User: The target is a dinitrogenase iron-molybdenum cofactor biosynthesis protein from Actinomycetota: MKIAVTSRGPNASDPFDQRFGRAPYFLVYDTASDSWSAFDNTENKEAQSGAGIGAATKVAETGATTVITGHVGPKAERALQAAGIKIVLSTAQTVEEALKQHIEKK

The starting nanobody is: QVQLVEYGGGSVQAGGYLRLSCVASGSLSGIVRTGWYRQAPGKERELVASITKYGITDYADSVKGRFTISRDNAKNTVYLQMNSLKPEDTAVYYCAAARIGDDPRTYWGQGTQVTVSS

The two are predicted to dock like this:
């Protein structure tokens, strides 16, 4: 299972980013390999409009079926739902904390 | 605008195999992910496997190691190879394609029955 987390940096110890569309990175955790991959979202970070749609496209392209983030606008929500991506909201401080909280809840 | 047609469903004995196909037609340029869902009687529809337009796959834990999703971009076809079938795999299997962009949508096939008898 692949789980995407919105992040301010490329490492799992980096701060969690509460913004879905404008987070500079998506960190994808693969539970099968117990590994992280970083995906650059910086072009959407600077977008004047459409950041949520662009971000949803990037998450879908990573193969993730869950995204952990803080805020999702209505258009981004529709895009994620259409892609079959579950939205999990978090207020964790770091990416690895956000993932740990999700996994412990099952 | 997008039509999905499933092929390959049927009845097999436990331990058997089947291969499902999902052929897509229409306006495919916005499709970013295609997947297989299943729904058994009295249960909710669940994701079985998905594949992105770049070939990145994901699987439900219940089918990992037994099922393989793949795609043939030239034929606009997504396959599900189902090995080591169990009675609990009995369900209607649906192909679904996700469009993102200004008008995000999920397109669904009509479904194909898979029955695994013990």

Where do they meet?

Expert: Numbering each chain sequentially, the nanobody's CDR2 lies against target Met1, Lys2, Glu61, Thr62 and Thr65. CDR3 covers a helical patch including target Thr57, Arg78, Ala79, Ala82 and Ala83, while CDR1's Arg33 reaches target Gly63 and Ala64. All structures and outcomes here are predictions, not laboratory measurements.

User: What comes of mutating the nanobody's Ser50 to Tyr, Ile56 to Trp and Pro104 to Gly?

Expert: Predicted binding is far weaker, with no reliable placement. Originally Ser50 grazes target Thr65, Ile56 rests on target Thr62, and Pro104 meets target Arg78 and Ala79. Two large rings may crowd CDR2, while glycine may loosen CDR3.

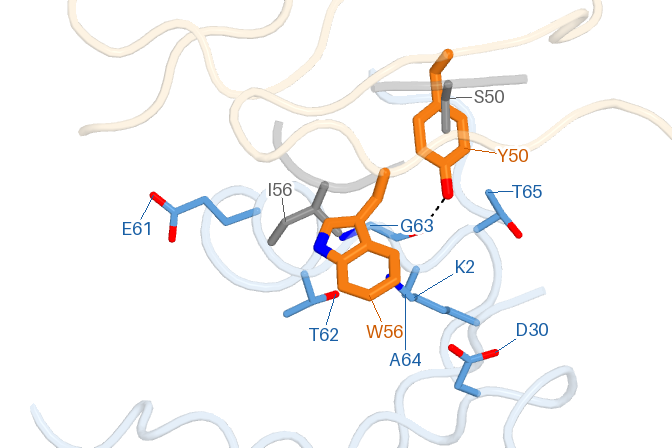
Ile56 to Trp and Ser50 to Tyr near target Thr62 and Thr65, with old side chains gray, new ones orange and target residues blue. Throughout, dashed lines are the polar contacts of just the one model drawn; only those that persist from model to model count as bonds in the text.

User: And Lys53 to His with Ile100 to Tyr?

Expert: This candidate ranks far worse than the start, and its position is uncertain. Mostly neutral histidine is a poor substitute in Lys53's salt bridge to target Glu61, and tyrosine may not fit where Ile100 touches target Thr57 and Ala83.

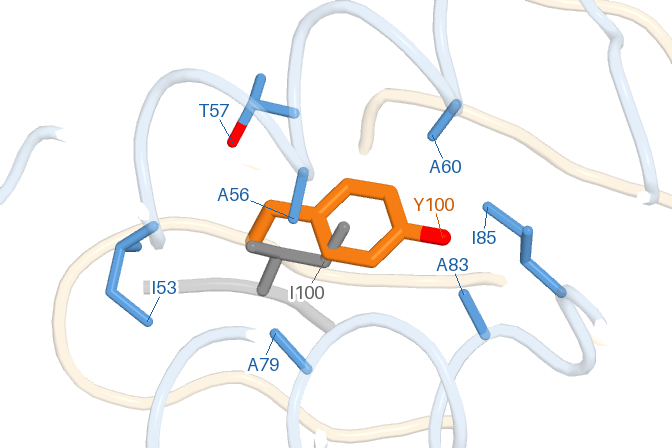
Ile100 to Tyr near target Thr57 and Ala83.

User: What about Ile56 to Gln, Asp58 to Phe and Ile100 to Trp?

Expert: They underperform badly in silico, giving no trustworthy complex. Phenylalanine cannot reproduce Asp58's hydrogen bonds to target Thr65 and the target Lys2 backbone. Making one isoleucine polar and the other bulky could also hurt.

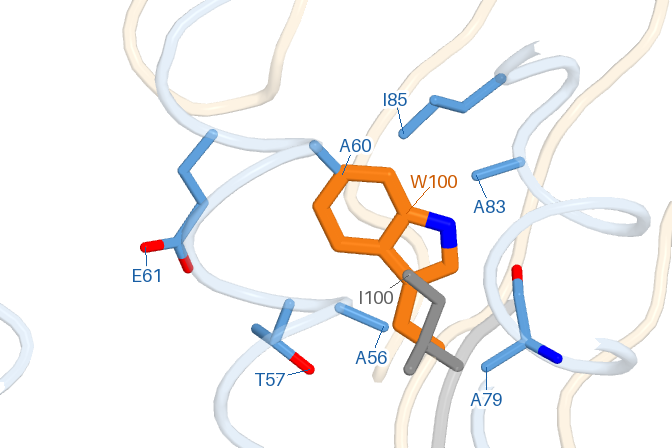
Ile100 to Trp, overlaid on the starting pose, near target Thr57 and Ala83.

User: How about Asp58 to Asn, Ala98 to Phe and Pro104 to Leu?

Expert: Predicted binding is stronger, making this the incumbent, the design that further mutations build on. Asn58 keeps aspartate's hydrogen bonds and adds one to the target Gly63 backbone, plausibly because its amide can donate as well as accept. Phe98 spreads across target Ala82, Ala83 and Gly84, where alanine reaches only Ala83. Leu104 retains proline's partners.

Elsewhere, nanobody Val32 gains target Ala60, Ile100 leaves target Thr57, and Arg33 shifts its hydrogen bond from the backbone of target Ala64 to that of Gly84. No mutation can take sole credit.

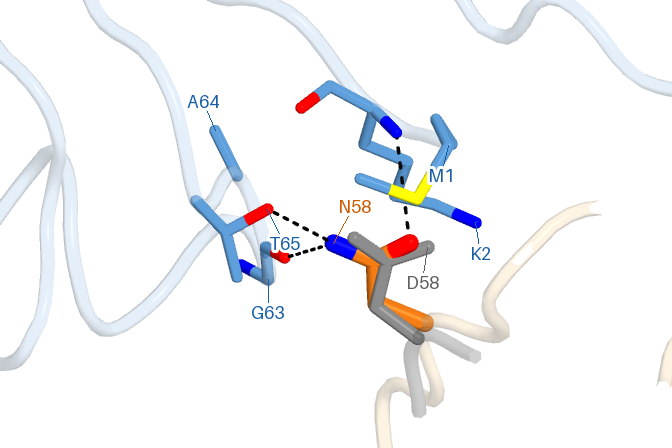
Asp58 to Asn near target Lys2, Gly63 and Thr65.

User: What do Ile56 to Asn, Thr57 to Glu and Arg105 to Phe do?

Expert: They are predicted to diminish binding sharply, and no dependable arrangement emerges. In the incumbent, Ile56 lies against target Lys2 and Thr62, Thr57's backbone bonds to that lysine, and Arg105 skims target Ala82. Losing isoleucine's nonpolar surface is one possible cause.

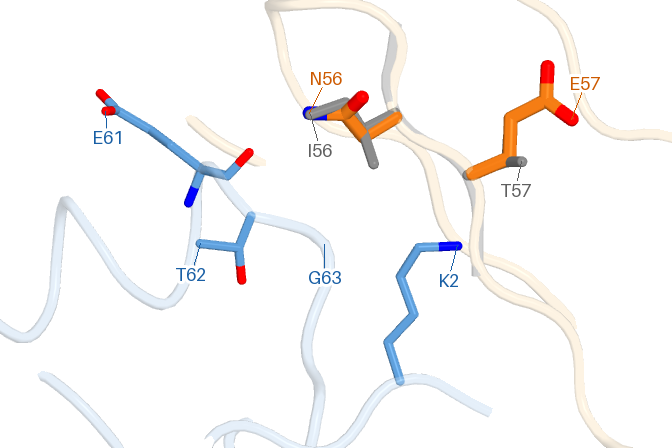
Ile56 to Asn and Thr57 to Glu, overlaid on the incumbent's pose, near target Lys2 and Thr62.

User: And Thr52 to His alone?

Expert: It ranks far worse. Thr52 sits against target Glu61, and this change alone leaves the docking uncertain, suggesting too little room for a ring.

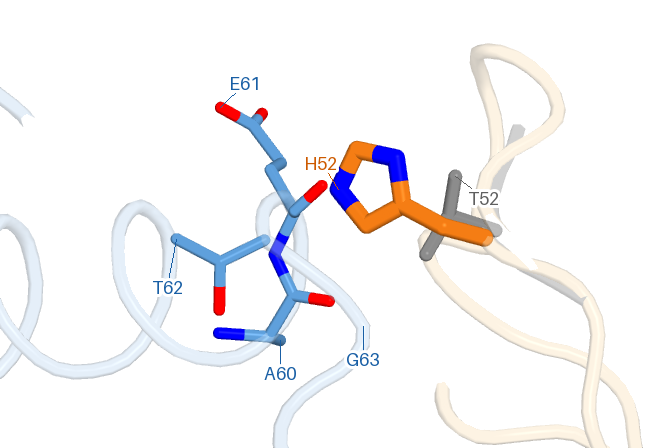
Thr52 to His, overlaid on the incumbent's pose, near target Ala60 and Glu61.

User: What about Tyr59 to Arg?

Expert: Predicted binding is about the same, so the incumbent stays. Tyrosine only brushes target Met1, whereas Arg59 bonds with it backbone to backbone. Nanobody Asn58 also gains target Met1, and Lys64 bonds to the target Ala32 backbone, but Lys53's salt bridge disappears, perhaps offsetting these gains.

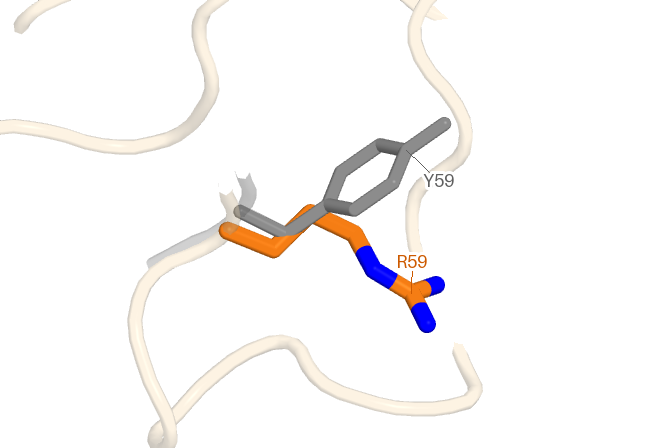
Tyr59 to Arg, with no target residue near enough to show.

User: And Lys53 to Leu with Leu104 to Ala?

Expert: The pair underperforms in silico. Leu53 cannot form the salt bridge and finds no lasting partner. Ala104 merely grazes target Ala79 and Ala82, giving up leucine's fit against target Arg78 and Ala79. Nanobody Val32 and Thr52 lose contacts too, though Ile100 gains some. Since the previous candidate loses the bridge without a net cost, the shortened side chain at 104 seems the likelier cause.

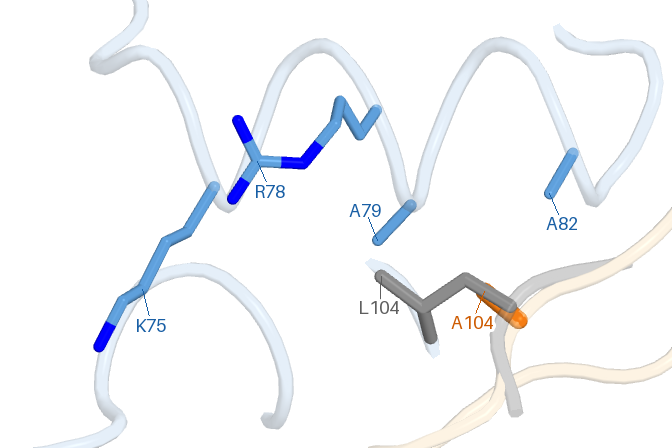
Leu104 to Ala near target Arg78, Ala79 and Ala82.

User: How do Tyr54 to Arg and Phe98 to Leu fare?

Expert: They rank about level with the incumbent and are not kept. Arg54 loses tyrosine's contact with target Glu61, Lys53's bridge goes, and Leu98 holds only target Ala83. Nanobody Leu104 gains target Ala56, but the contacts do not readily explain the tie.

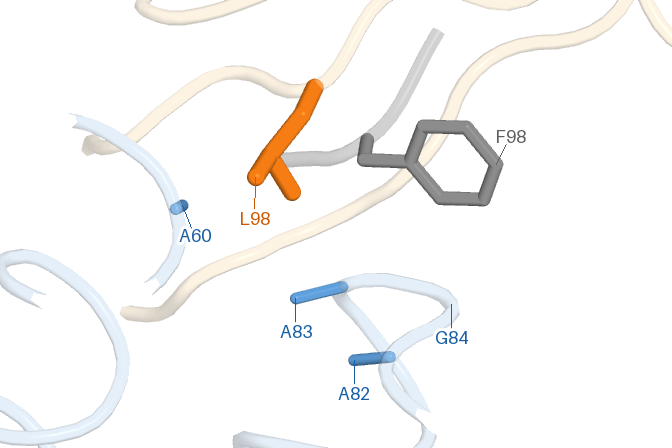
Phe98 to Leu near target Ala82, Ala83 and Gly84.

User: What about Thr106 to Ser?

Expert: It is predicted to boost binding and joins the incumbent. Threonine's hydrogen bond to the target Ala82 backbone gives way to a glancing touch, Lys53's bridge is lost, and Asn58 gains contact with target Met1. Removing a methyl group may let the nanobody settle differently, though the contacts offer no clear reason.

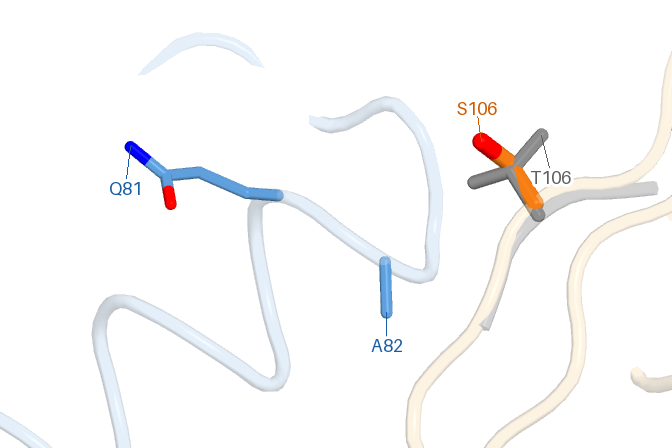
Thr106 to Ser near target Gln81 and Ala82.

User: And Asn58 to Thr with Ile100 to Phe?

Expert: Predicted binding is much weaker, without a credible orientation. Threonine may be too short for Asn58's hydrogen bonds, and phenylalanine too large for Ile100's place against target Ala56 and Ala83.

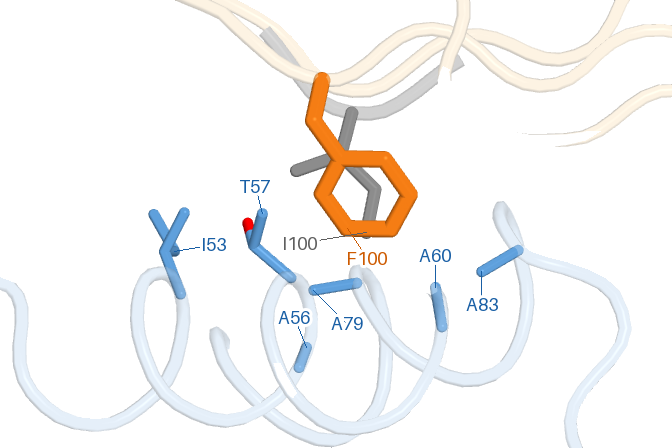
Ile100 to Phe near target Ala56 and Ala83.

User: What follows from Arg33 to Lys and Leu104 to Pro?

Expert: The candidate ranks far worse, and its interface is unresolved. Arg33 now bonds to the backbone of target Ala83 and Gly84, which lysine's single amino group may fail to span. Proline at 104 is compatible with the starting complex, so suspicion leans toward lysine, without proof.

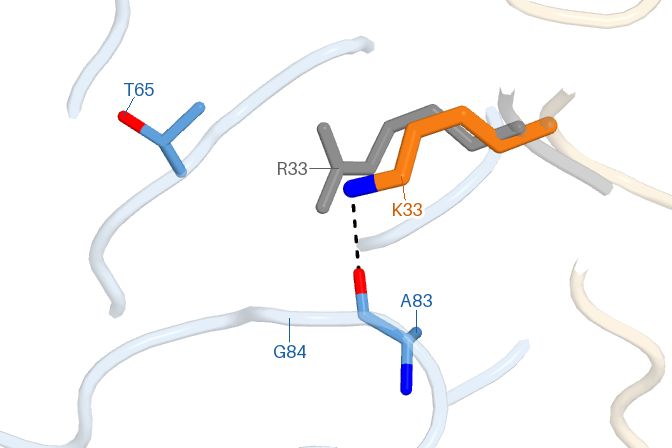
Arg33 to Lys near target Thr65, Ala83 and Gly84.

User: How about Thr52 to Asp, Tyr54 to Lys and Phe98 to Met?

Expert: They underperform heavily in silico, with no convincing fit. Thr52 and Tyr54 both neighbor target Glu61, which might repel Asp52. Methionine also removes the flat ring covering target Ala82 through Gly84.

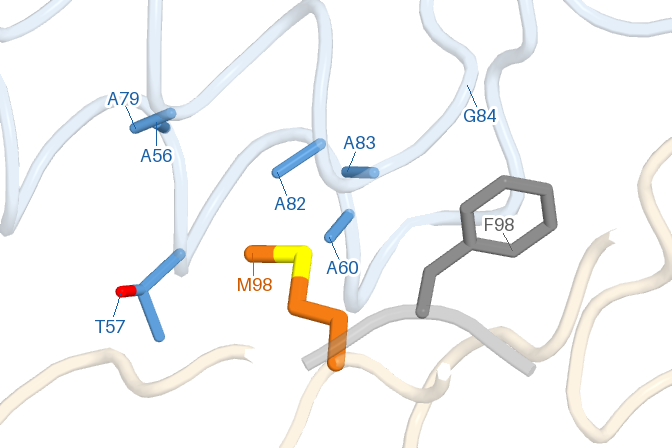
Phe98 to Met near target Ala82, Ala83 and Gly84.

User: And Tyr54 to Gly with Tyr59 to Lys?

Expert: This pair ranks better, and both mutations are carried forward. Gly54 gives up contact with target Glu61, while Lys59 keeps the backbone bond to target Met1 that Tyr59 makes by now. No new contact explains the gain; glycine may simply ease the CDR2 turn.

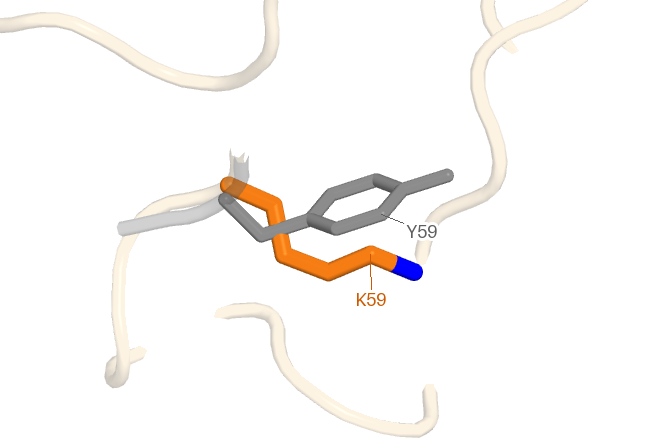
Tyr59 to Lys, with no target residue within drawing range.

User: What about Ser50 to Pro and Asn58 to Asp?

Expert: Predicted binding is far weaker. Pro50, like serine, only skims target Thr65. Asp58 bonds to the backbone of target Met1 and Lys2 but lacks asparagine's bonds to target Gly63 and Thr65. Nanobody Lys59, Asp61 and Lys64 lose hydrogen bonds to target Met1, Thr31 and Ala32, respectively, although Arg33 gains contacts. Proline may distort the strand, and aspartate cannot donate to a backbone carbonyl.

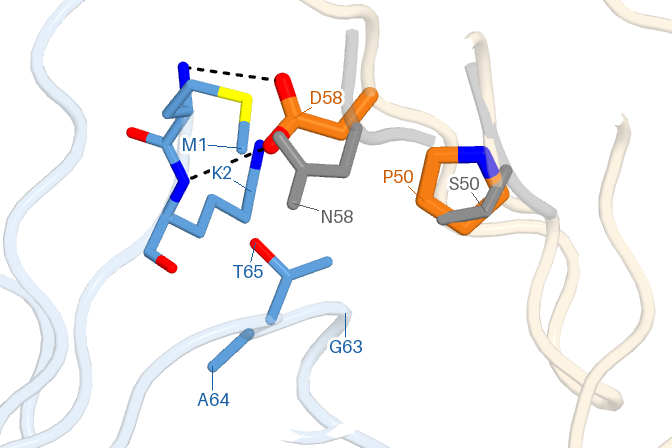
Asn58 to Asp and Ser50 to Pro near target Met1, Lys2, Gly63 and Thr65.

User: And Ser50 to Asp, Thr57 to Ser and Phe98 to Leu?

Expert: They rank far worse, yielding no reliable complex. Leu98 appears in an earlier tie, and serine could in principle keep Thr57's backbone bond to target Lys2. That points tentatively to burying Asp50's charge near target Thr65.

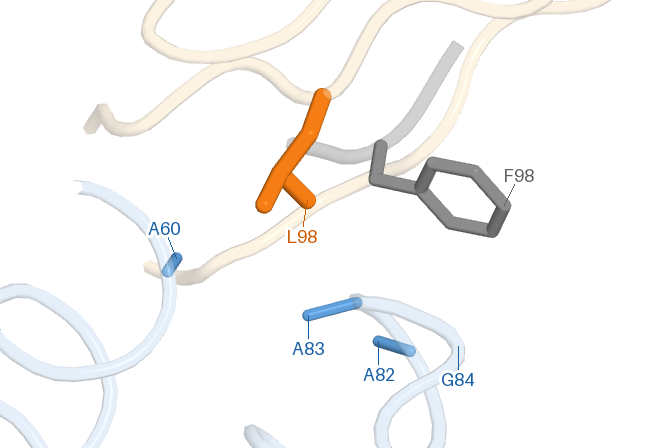
Phe98 to Leu beside target Ala60, Ala82, Ala83 and Gly84.

User: Which design is best overall?

Expert: The incumbent carrying Gly54, Asn58, Lys59, Phe98, Leu104 and Ser106 ranks far better than the start, with a confidently predicted interface. Its sequence is: QVQLVEYGGGSVQAGGYLRLSCVASGSLSGIVRTGWYRQAPGKERELVASITKGGITNKADSVKGRFTISRDNAKNTVYLQMNSLKPEDTAVYYCAAFRIGDDLRSYWGQGTQVTVSS

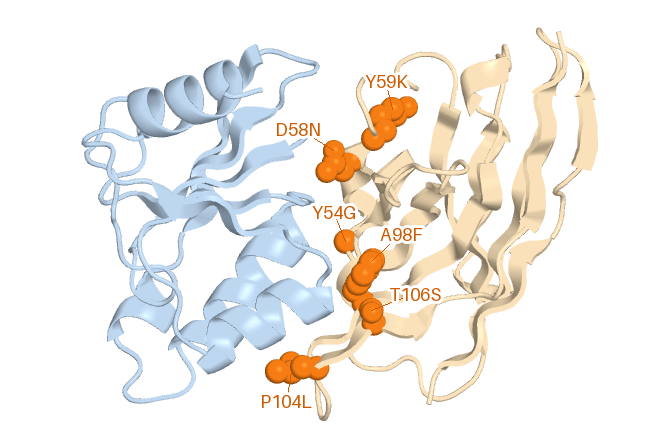
The final complex, target pale blue and nanobody pale orange, with side chains that differ from the start as orange spheres.

User: What does this target want from a binder?

Expert: The predictions favor hydrogen bonds around the target's N-terminus and nearby loops. An amide at nanobody position 58 links target Lys2, Gly63 and Thr65, supported by the binder's backbone at 57 and 59 and its framework Asp61 and Lys64. Nanobody Leu47 and Ile56 add nonpolar contact alongside.

On the alanine-rich helices, they favor hydrophobic cover from nanobody Val32, Phe98, Ile100 and Leu104, with Arg33 bonding to the adjacent target backbone. Small residues suit nanobody positions 54 and 106, and the salt bridge to target Glu61 appears dispensable.

In the binder, they disfavor histidine at 52. Aromatics at 100, lysine at 33, alanine at 104 and the tested replacements for Ser50 and Ile56 also look risky, though each appears only alongside other mutations.